# A nanobody against a bacterial WYL domain protein

The binder covers a surface of helices, loops and strand residues on a bacterial WYL domain containing protein, with hydrophobic patches bordered by polar and charged groups.

Target sequence: MIPKTREEAIQRLSANLCEVVFRKKTTGDVRQMECTLDPQHMPIGTFQSLGNLDRYELQSDIVPVWDTGKSAWRSFDIKTVLNFDVISE

Starting nanobody: QVQLQESGGGLVQPGGSLTLSCAASGYTSSILLMGWFRQAPGKENEGVAAILVLNGRTTYADSVKGRFTISRDNAKDTVYLRMNSLKPEDTAIYYCASINLPRGAALPASYWGQGTQVTVSS

Predicted starting complex, target first:
Amino acid sequence: MIPKTREEAIQRLSANLCEVVFRKKTTGDVRQMECTLDPQHMPIGTFQSLGNLDRYELQSDIVPVWDTGKSAWRSFDIKTVLNFDVISE
Amino acid sequence: QVQLQESGGGLVQPGGSLTLSCAASGYTSSILLMGWFRQAPGKENEGVAAILVLNGRTTYADSVKGRFTISRDNAKDTVYLRMNSLKPEDTAIYYCASINLPRGAALPASYWGQGTQVTVSS
């Protein structure tokens, strides 16, 4: 079941490793990403990879995640999601 | 936007115990993850433990598993690191850190405390 809101997606990602398929609006490309917000599925060093960011931009549909395949922080727009599966709890 | 203040460091003998505290203040409802990191003299900063605020799930570095416990008091915006069976190699400055995800934010942010010294010496 695809989460309908950013908050629902964050709750699911916080307890699971997920596979998210989404479309990039700028290119039309379909992207597949294994991602999570659950510390049991990511290295502790993820805190260090952000650095000290003092600003953020408010965007109600953007979900930030840890991309386990690329070992990097990524994001996607919840409204462009084509599929959203739990891979591992 | 958040401030993190560590406390509880000190001098202990090998085999002893110590509990560190990290009090968060400011926009604490945006905290997604909190963690403990340490830097020993001449070494790189390393992650020790982390806890997810939403559900309490934890992870630990292999070097501290079974000896250290991270926990959180939901009512006080405070995380703890209980350290048992301390060894000289645990000597370090211990830092509290958070990853924050404010409501509606497009990117997470990280914040760090100023550190508290733990010295394990006979």

All structures and outcomes here are model predictions, unverified by experiment. Numbering runs sequentially along each chain, without an antibody scheme. Changes are always to the binder, and each mutant is built on the incumbent, the best design so far.

## 1. P102Y + A109S

In CDR3, P102 rests on the target's Y56, and A109 on its L53. With both changes, the binder is predicted to outperform the starting design, and it becomes the incumbent. Y102 only grazes the target, but S109 adds packing on target N52 and a hydrogen bond to the L53 backbone. That bond may explain the gain, though neither change is tested alone.

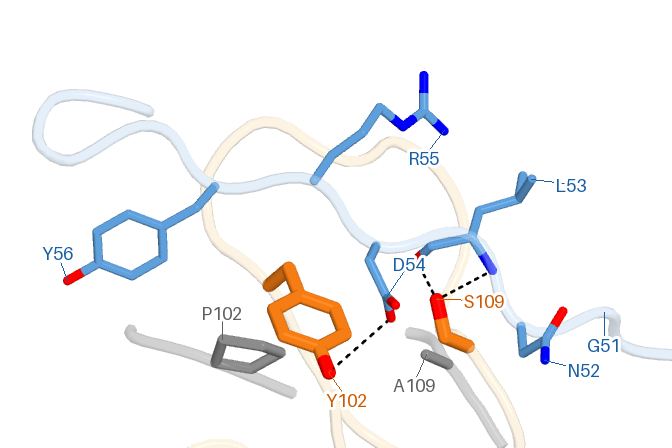
A109S and P102Y near target N52, L53 and Y56, with old side chains gray, new ones orange and target residues blue. In every panel, a dashed line is a polar contact in that particular model; a bond that most other predictions lack is treated as absent in the text.

## 2. Y27I + L33I

In CDR1, Y27 touches target Y56, while L33 lies against target P39 and F47. Predicted binding falls sharply. I27 finds no steady partner, and I33 keeps only F47. Isoleucine branches closer to the backbone than leucine, which may spoil the fit at 33.

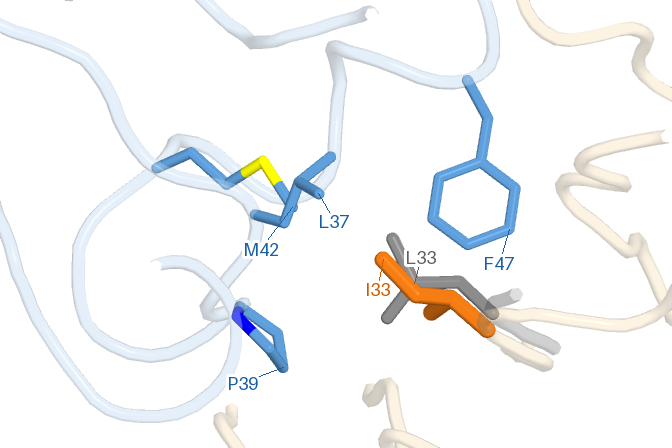
L33I beside target P39 and F47.

## 3. T58S + P108E

T58 in CDR2 hydrogen-bonds through its backbone to target Q40, and P108 in CDR3 sits on target L50, P64 and W73. The modeled complex suggests that the pair loosens binding. S58 keeps the bond, but E108 makes little contact. A carboxylate probably suits this hydrophobic patch poorly.

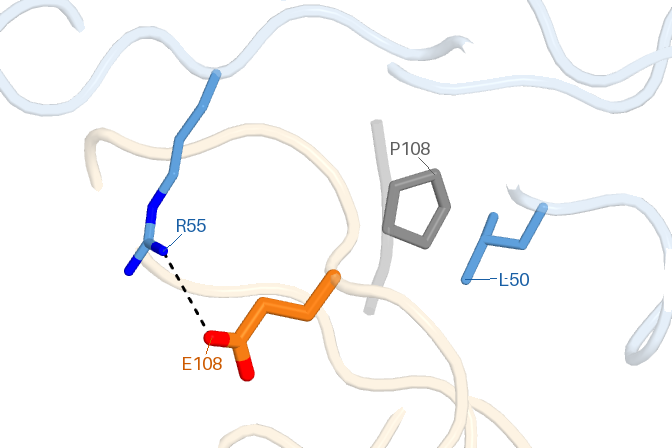
P108E near target L50 and R55, with the old binder laid onto the new pose.

## 4. A97W + P108Y

A97, at the base of CDR3, touches target F47, and P108 covers the L50, P64 and W73 patch. This mutant is predicted to underperform the incumbent by far. W97 still meets F47, and Y108 hydrogen-bonds to the P64 backbone but leaves L50. The binder's I99 loses F47 and its F37 loses target I44, suggesting that the added bulk displaces neighbors.

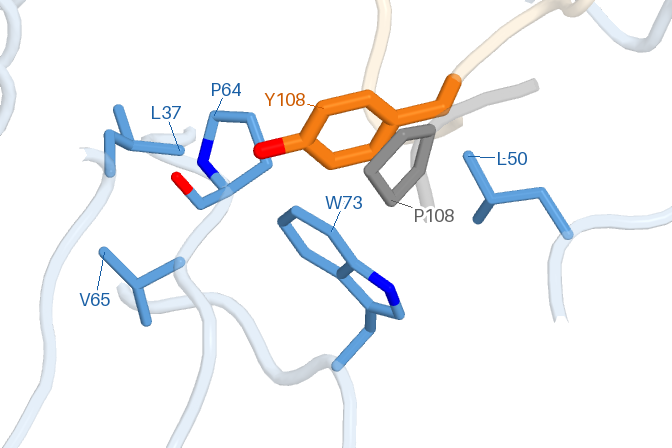
P108Y among target L50, P64 and W73.

## 5. Y27E + S109R

Y27 contacts target Y56, while S109 touches target N52 and L53 and bonds to the latter's backbone. Computed binding stays about level, and the incumbent is retained. E27 has no steady contact, and R109 trades serine's interactions for a salt bridge with target D54. Either Y27 matters little or the bridge offsets its loss.

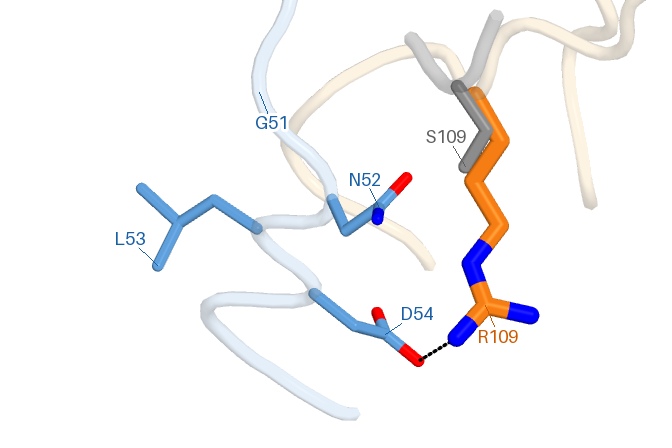
S109R near target N52, L53 and D54.

## 6. L33V

L33 spans target P39 and F47. The model suggests that this change alone greatly loosens binding. It cannot place the mutant reliably, so new contacts are unknown. Valine is shorter than leucine and β-branched like the isoleucine of mutant 2, so the site appears to need leucine's shape.

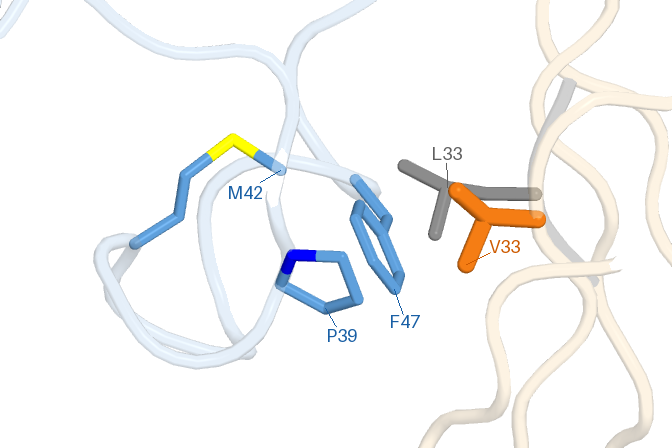
L33V near target P39, M42 and F47.

## 7. N55T + L101Q

N55 in CDR2 hydrogen-bonds to the backbone of target S14, and L101 in CDR3 leans on target P64. The mutant is predicted to fall far short of the incumbent. T55 loses the bond, while Q101 still meets P64. Threonine's shorter reach, a polar amide on a nonpolar surface, or both could be responsible.

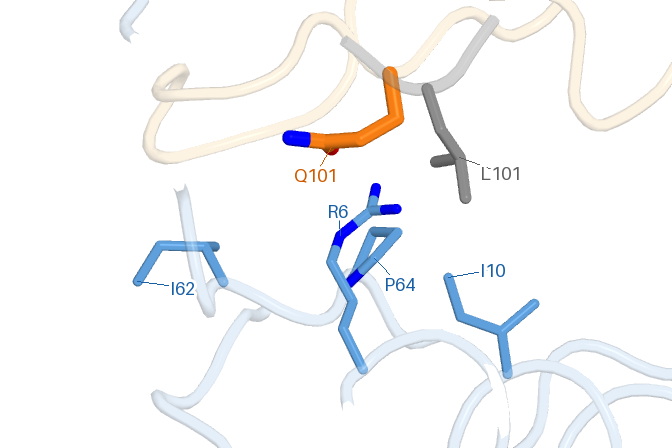
L101Q near target I10, I62 and P64.

## 8. I99L

I99 in CDR3 nestles against target F47, L50 and W73. With leucine there, predicted binding rises, and the change is kept. L99 has the same partners, so the contacts do not explain the gain. Moving the branch outward may simply improve the fit.

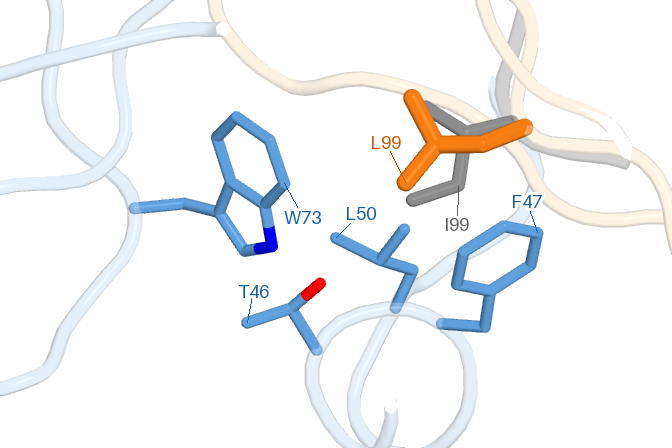
I99L among target F47, L50 and W73.

## 9. R57Q + L99W

R57 in CDR2 forms a salt bridge with target D38 and a hydrogen bond with Q40, and L99 touches target F47, L50 and W73. The model suggests much looser binding and yields no trustworthy pose. Glutamine cannot form the salt bridge and tryptophan may be too large, but their effects cannot be separated.

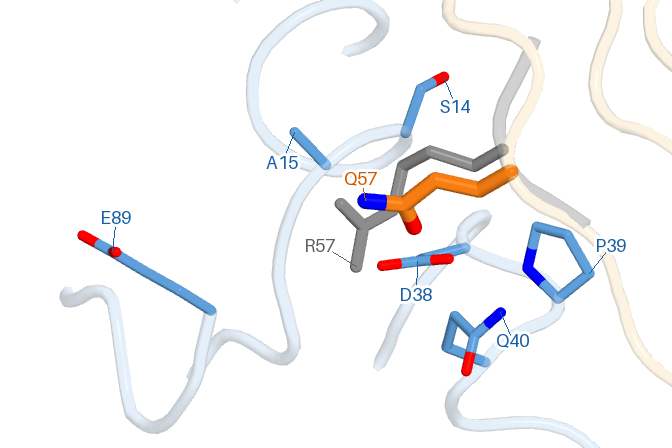
R57Q near target D38 and Q40.

## 10. L52V + T58S

In CDR2, L52 touches target S14 and P39, and the T58 backbone bonds to target Q40. The mutant is predicted to outperform the incumbent and replaces it. V52 keeps only P39, and S58 preserves the bond. The binder's N55 gains a hydrogen bond to S14 and its T59 reaches Q40, while some framework contacts lapse. Smaller side chains may let CDR2 settle closer.

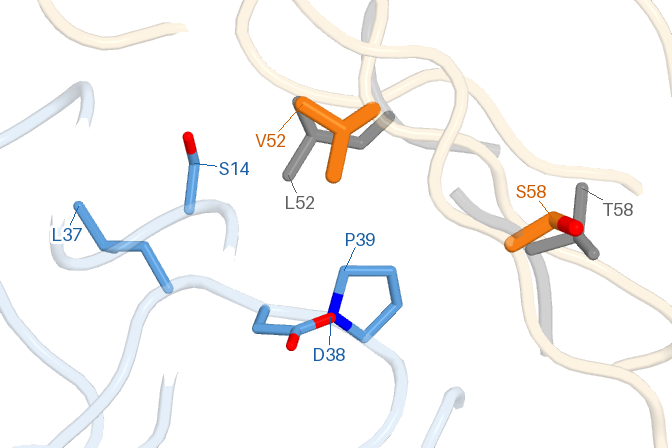
L52V and T58S near target S14, L37 and P39.

## 11. L32H + R103P

L32 in CDR1 touches target L37. R103 in CDR3 has several target contacts, including a salt bridge with E7 and a backbone bond with E57, but lies near the like-charged R6. Predicted binding rises, and both changes carry forward.

H32 keeps L37, bonds to its backbone and reaches target S14. P103 retains only the E57 bond, while the binder's L101 gains a backbone bond to R6. The new hydrogen bonds, relief of repulsion and a stiffer loop could each contribute.

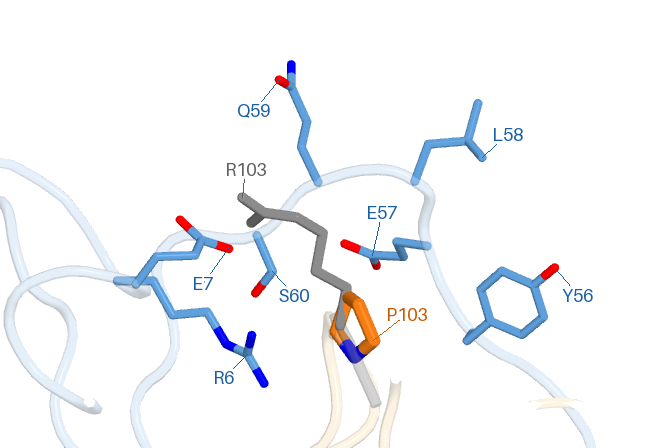
R103P near target R6, E7 and E57.

## 12. L99Y + G104E

L99 contacts target F47, L50 and W73, and the backbone of G104 in CDR3 bonds to target S60. The modeled complex points to far looser binding. Y99 loses W73, E104 loses the bond, and binder F37, N45 and A50 also shed contacts. As in mutant 9, an aromatic at 99 may be too bulky, though replacing glycine could also strain the loop.

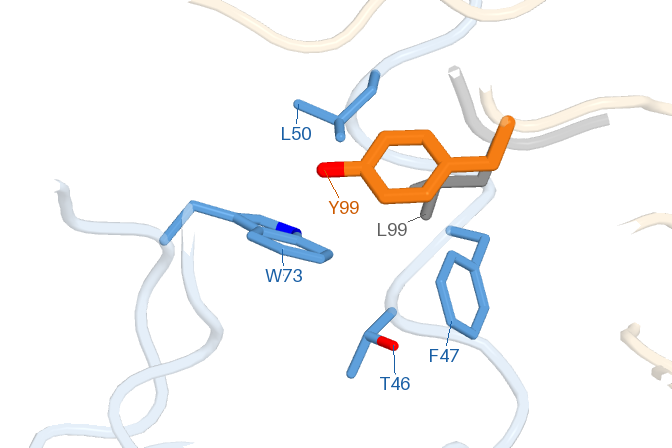
L99Y among target F47, L50 and W73.

## 13. L54F

L54 in CDR2 rests on target Q11. With phenylalanine in place, the binder roughly matches the incumbent in the prediction, and leucine stays. F54 also reaches target S14, but a ring probably gains little against these polar residues.

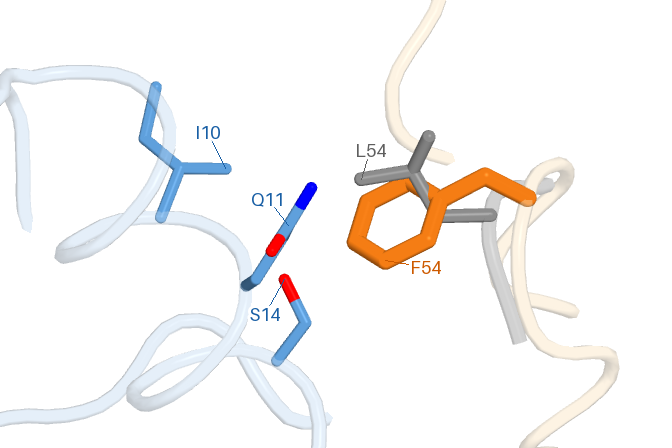
L54F beside target Q11 and S14.

## 14. Y102E + P108G

Y102 now lies on target L53 and Y56, and P108 on target L50 and W73. Computed binding falls. E102 exchanges its packing for a backbone bond to target R6, G108 merely brushes the surface, and binder P103 and S109 lose hydrogen bonds. CDR3 probably suffers from lost packing and added flexibility.

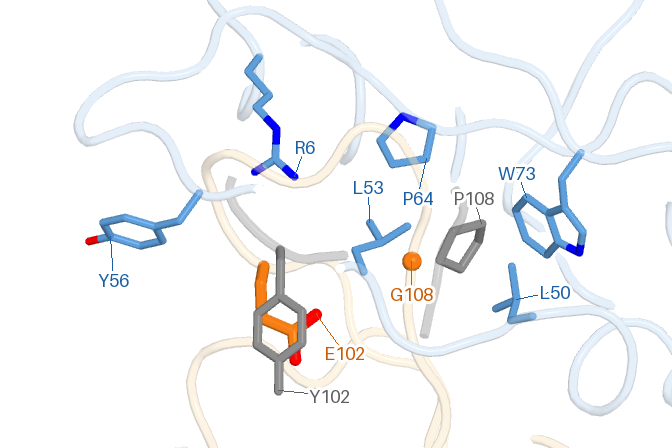
P108G and Y102E near target L50, L53, Y56 and W73.

## 15. A50F + N55T

In CDR2, A50 touches target F47, and N55 bonds to the target's S14 backbone. The model suggests that these changes loosen binding. T55 again loses the bond. F50 adds contact with target I44, but framework F37 loses that residue and N45 loses its bond to target Q48, hinting at crowding.

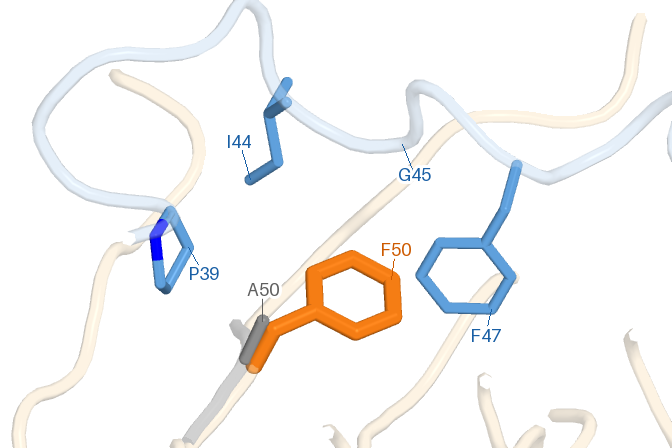
A50F beside target I44 and F47.

## 16. L101T + Y111F

L101 touches target I10, L37 and P64, and its backbone bonds to R6. Y111 in CDR3 meets target N52 and bonds to the L53 backbone. This mutant is predicted to underperform the incumbent. T101 keeps only P64, and F111 loses the bond and most contact. The shorter side chain and missing hydroxyl are both plausible causes.

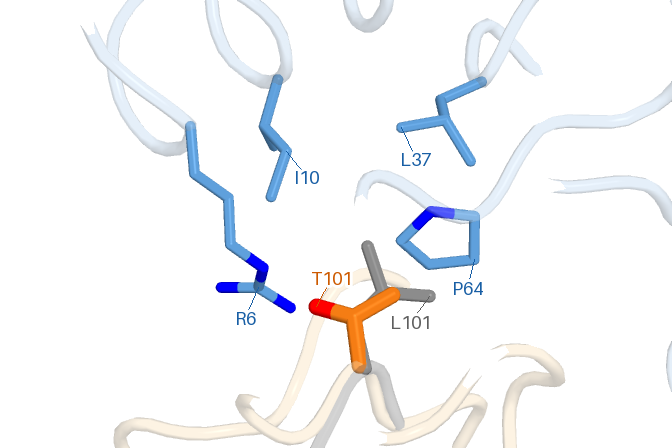
L101T near target I10, L37 and P64.

## 17. R57L + S110W

R57 touches target A15, pairs with D38 and bonds to Q40. S110 in CDR3 touches target L50 and bonds to the F47 and G51 backbones. Predicted binding falls steeply. L57 keeps only A15, W110 scarcely meets the target, and binder L33 loses F47. Both changes remove polar anchors, and tryptophan may not fit in serine's space.

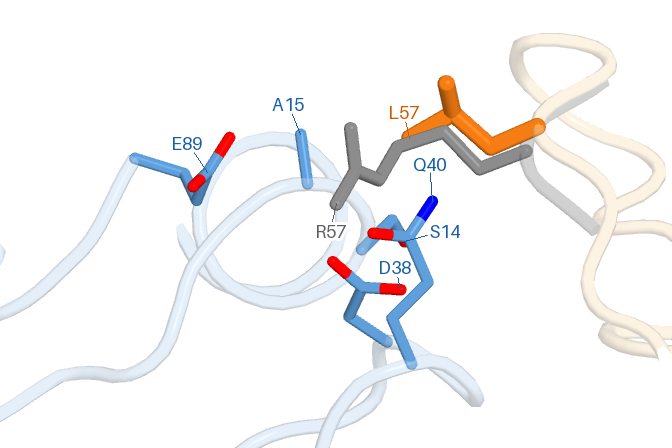
R57L near target A15, D38 and Q40.

## The best design

Mutant 11 is the best overall, carrying L32H + L52V + T58S + I99L + P102Y + R103P + A109S. It is predicted to bind far better than the starting design, with a confidently modeled interface.

Final sequence: QVQLQESGGGLVQPGGSLTLSCAASGYTSSIHLMGWFRQAPGKENEGVAAIVVLNGRSTYADSVKGRFTISRDNAKDTVYLRMNSLKPEDTAIYYCASLNLYPGAALPSSYWGQGTQVTVSS

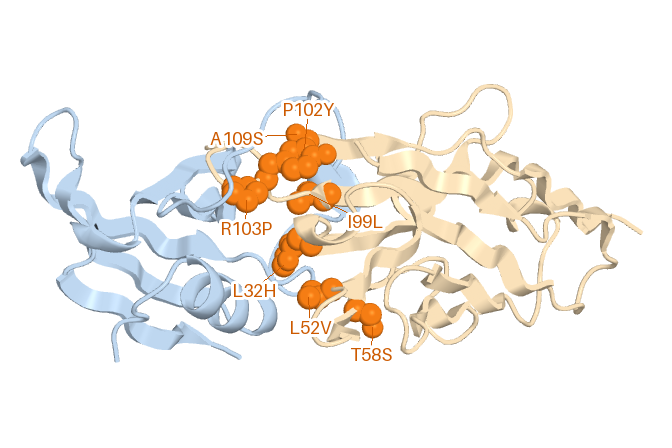
The final complex, with the target pale blue, the binder pale orange and side chains that differ from the start as orange spheres.

## What this target wants

The predictions favor closely fitted hydrophobic side chains over the target's P39, F47, L50, P64 and W73. The clearest evidence, from single changes, is for leucine at binder positions 33 and 99. Paired changes also support keeping L101, P108 and the small A50 and A97. Framework F37 and W112 complete the packing.

Around this core, the models favor polar anchors on the binder: R57 for target D38 and Q40, and H32, N55, S109, S110 and Y111 for target backbone groups. Smaller residues at 52 and 58, tyrosine at 102 and proline at 103 each belong to a favorable pair. Position 54 accepts leucine or phenylalanine.

The predictions argue against β-branching at 33, aromatics at 50, 97, 99 or 110, polar residues at 101, and replacing R57, G104 or P108. Most of these warnings rest on paired changes, so individual blame is uncertain.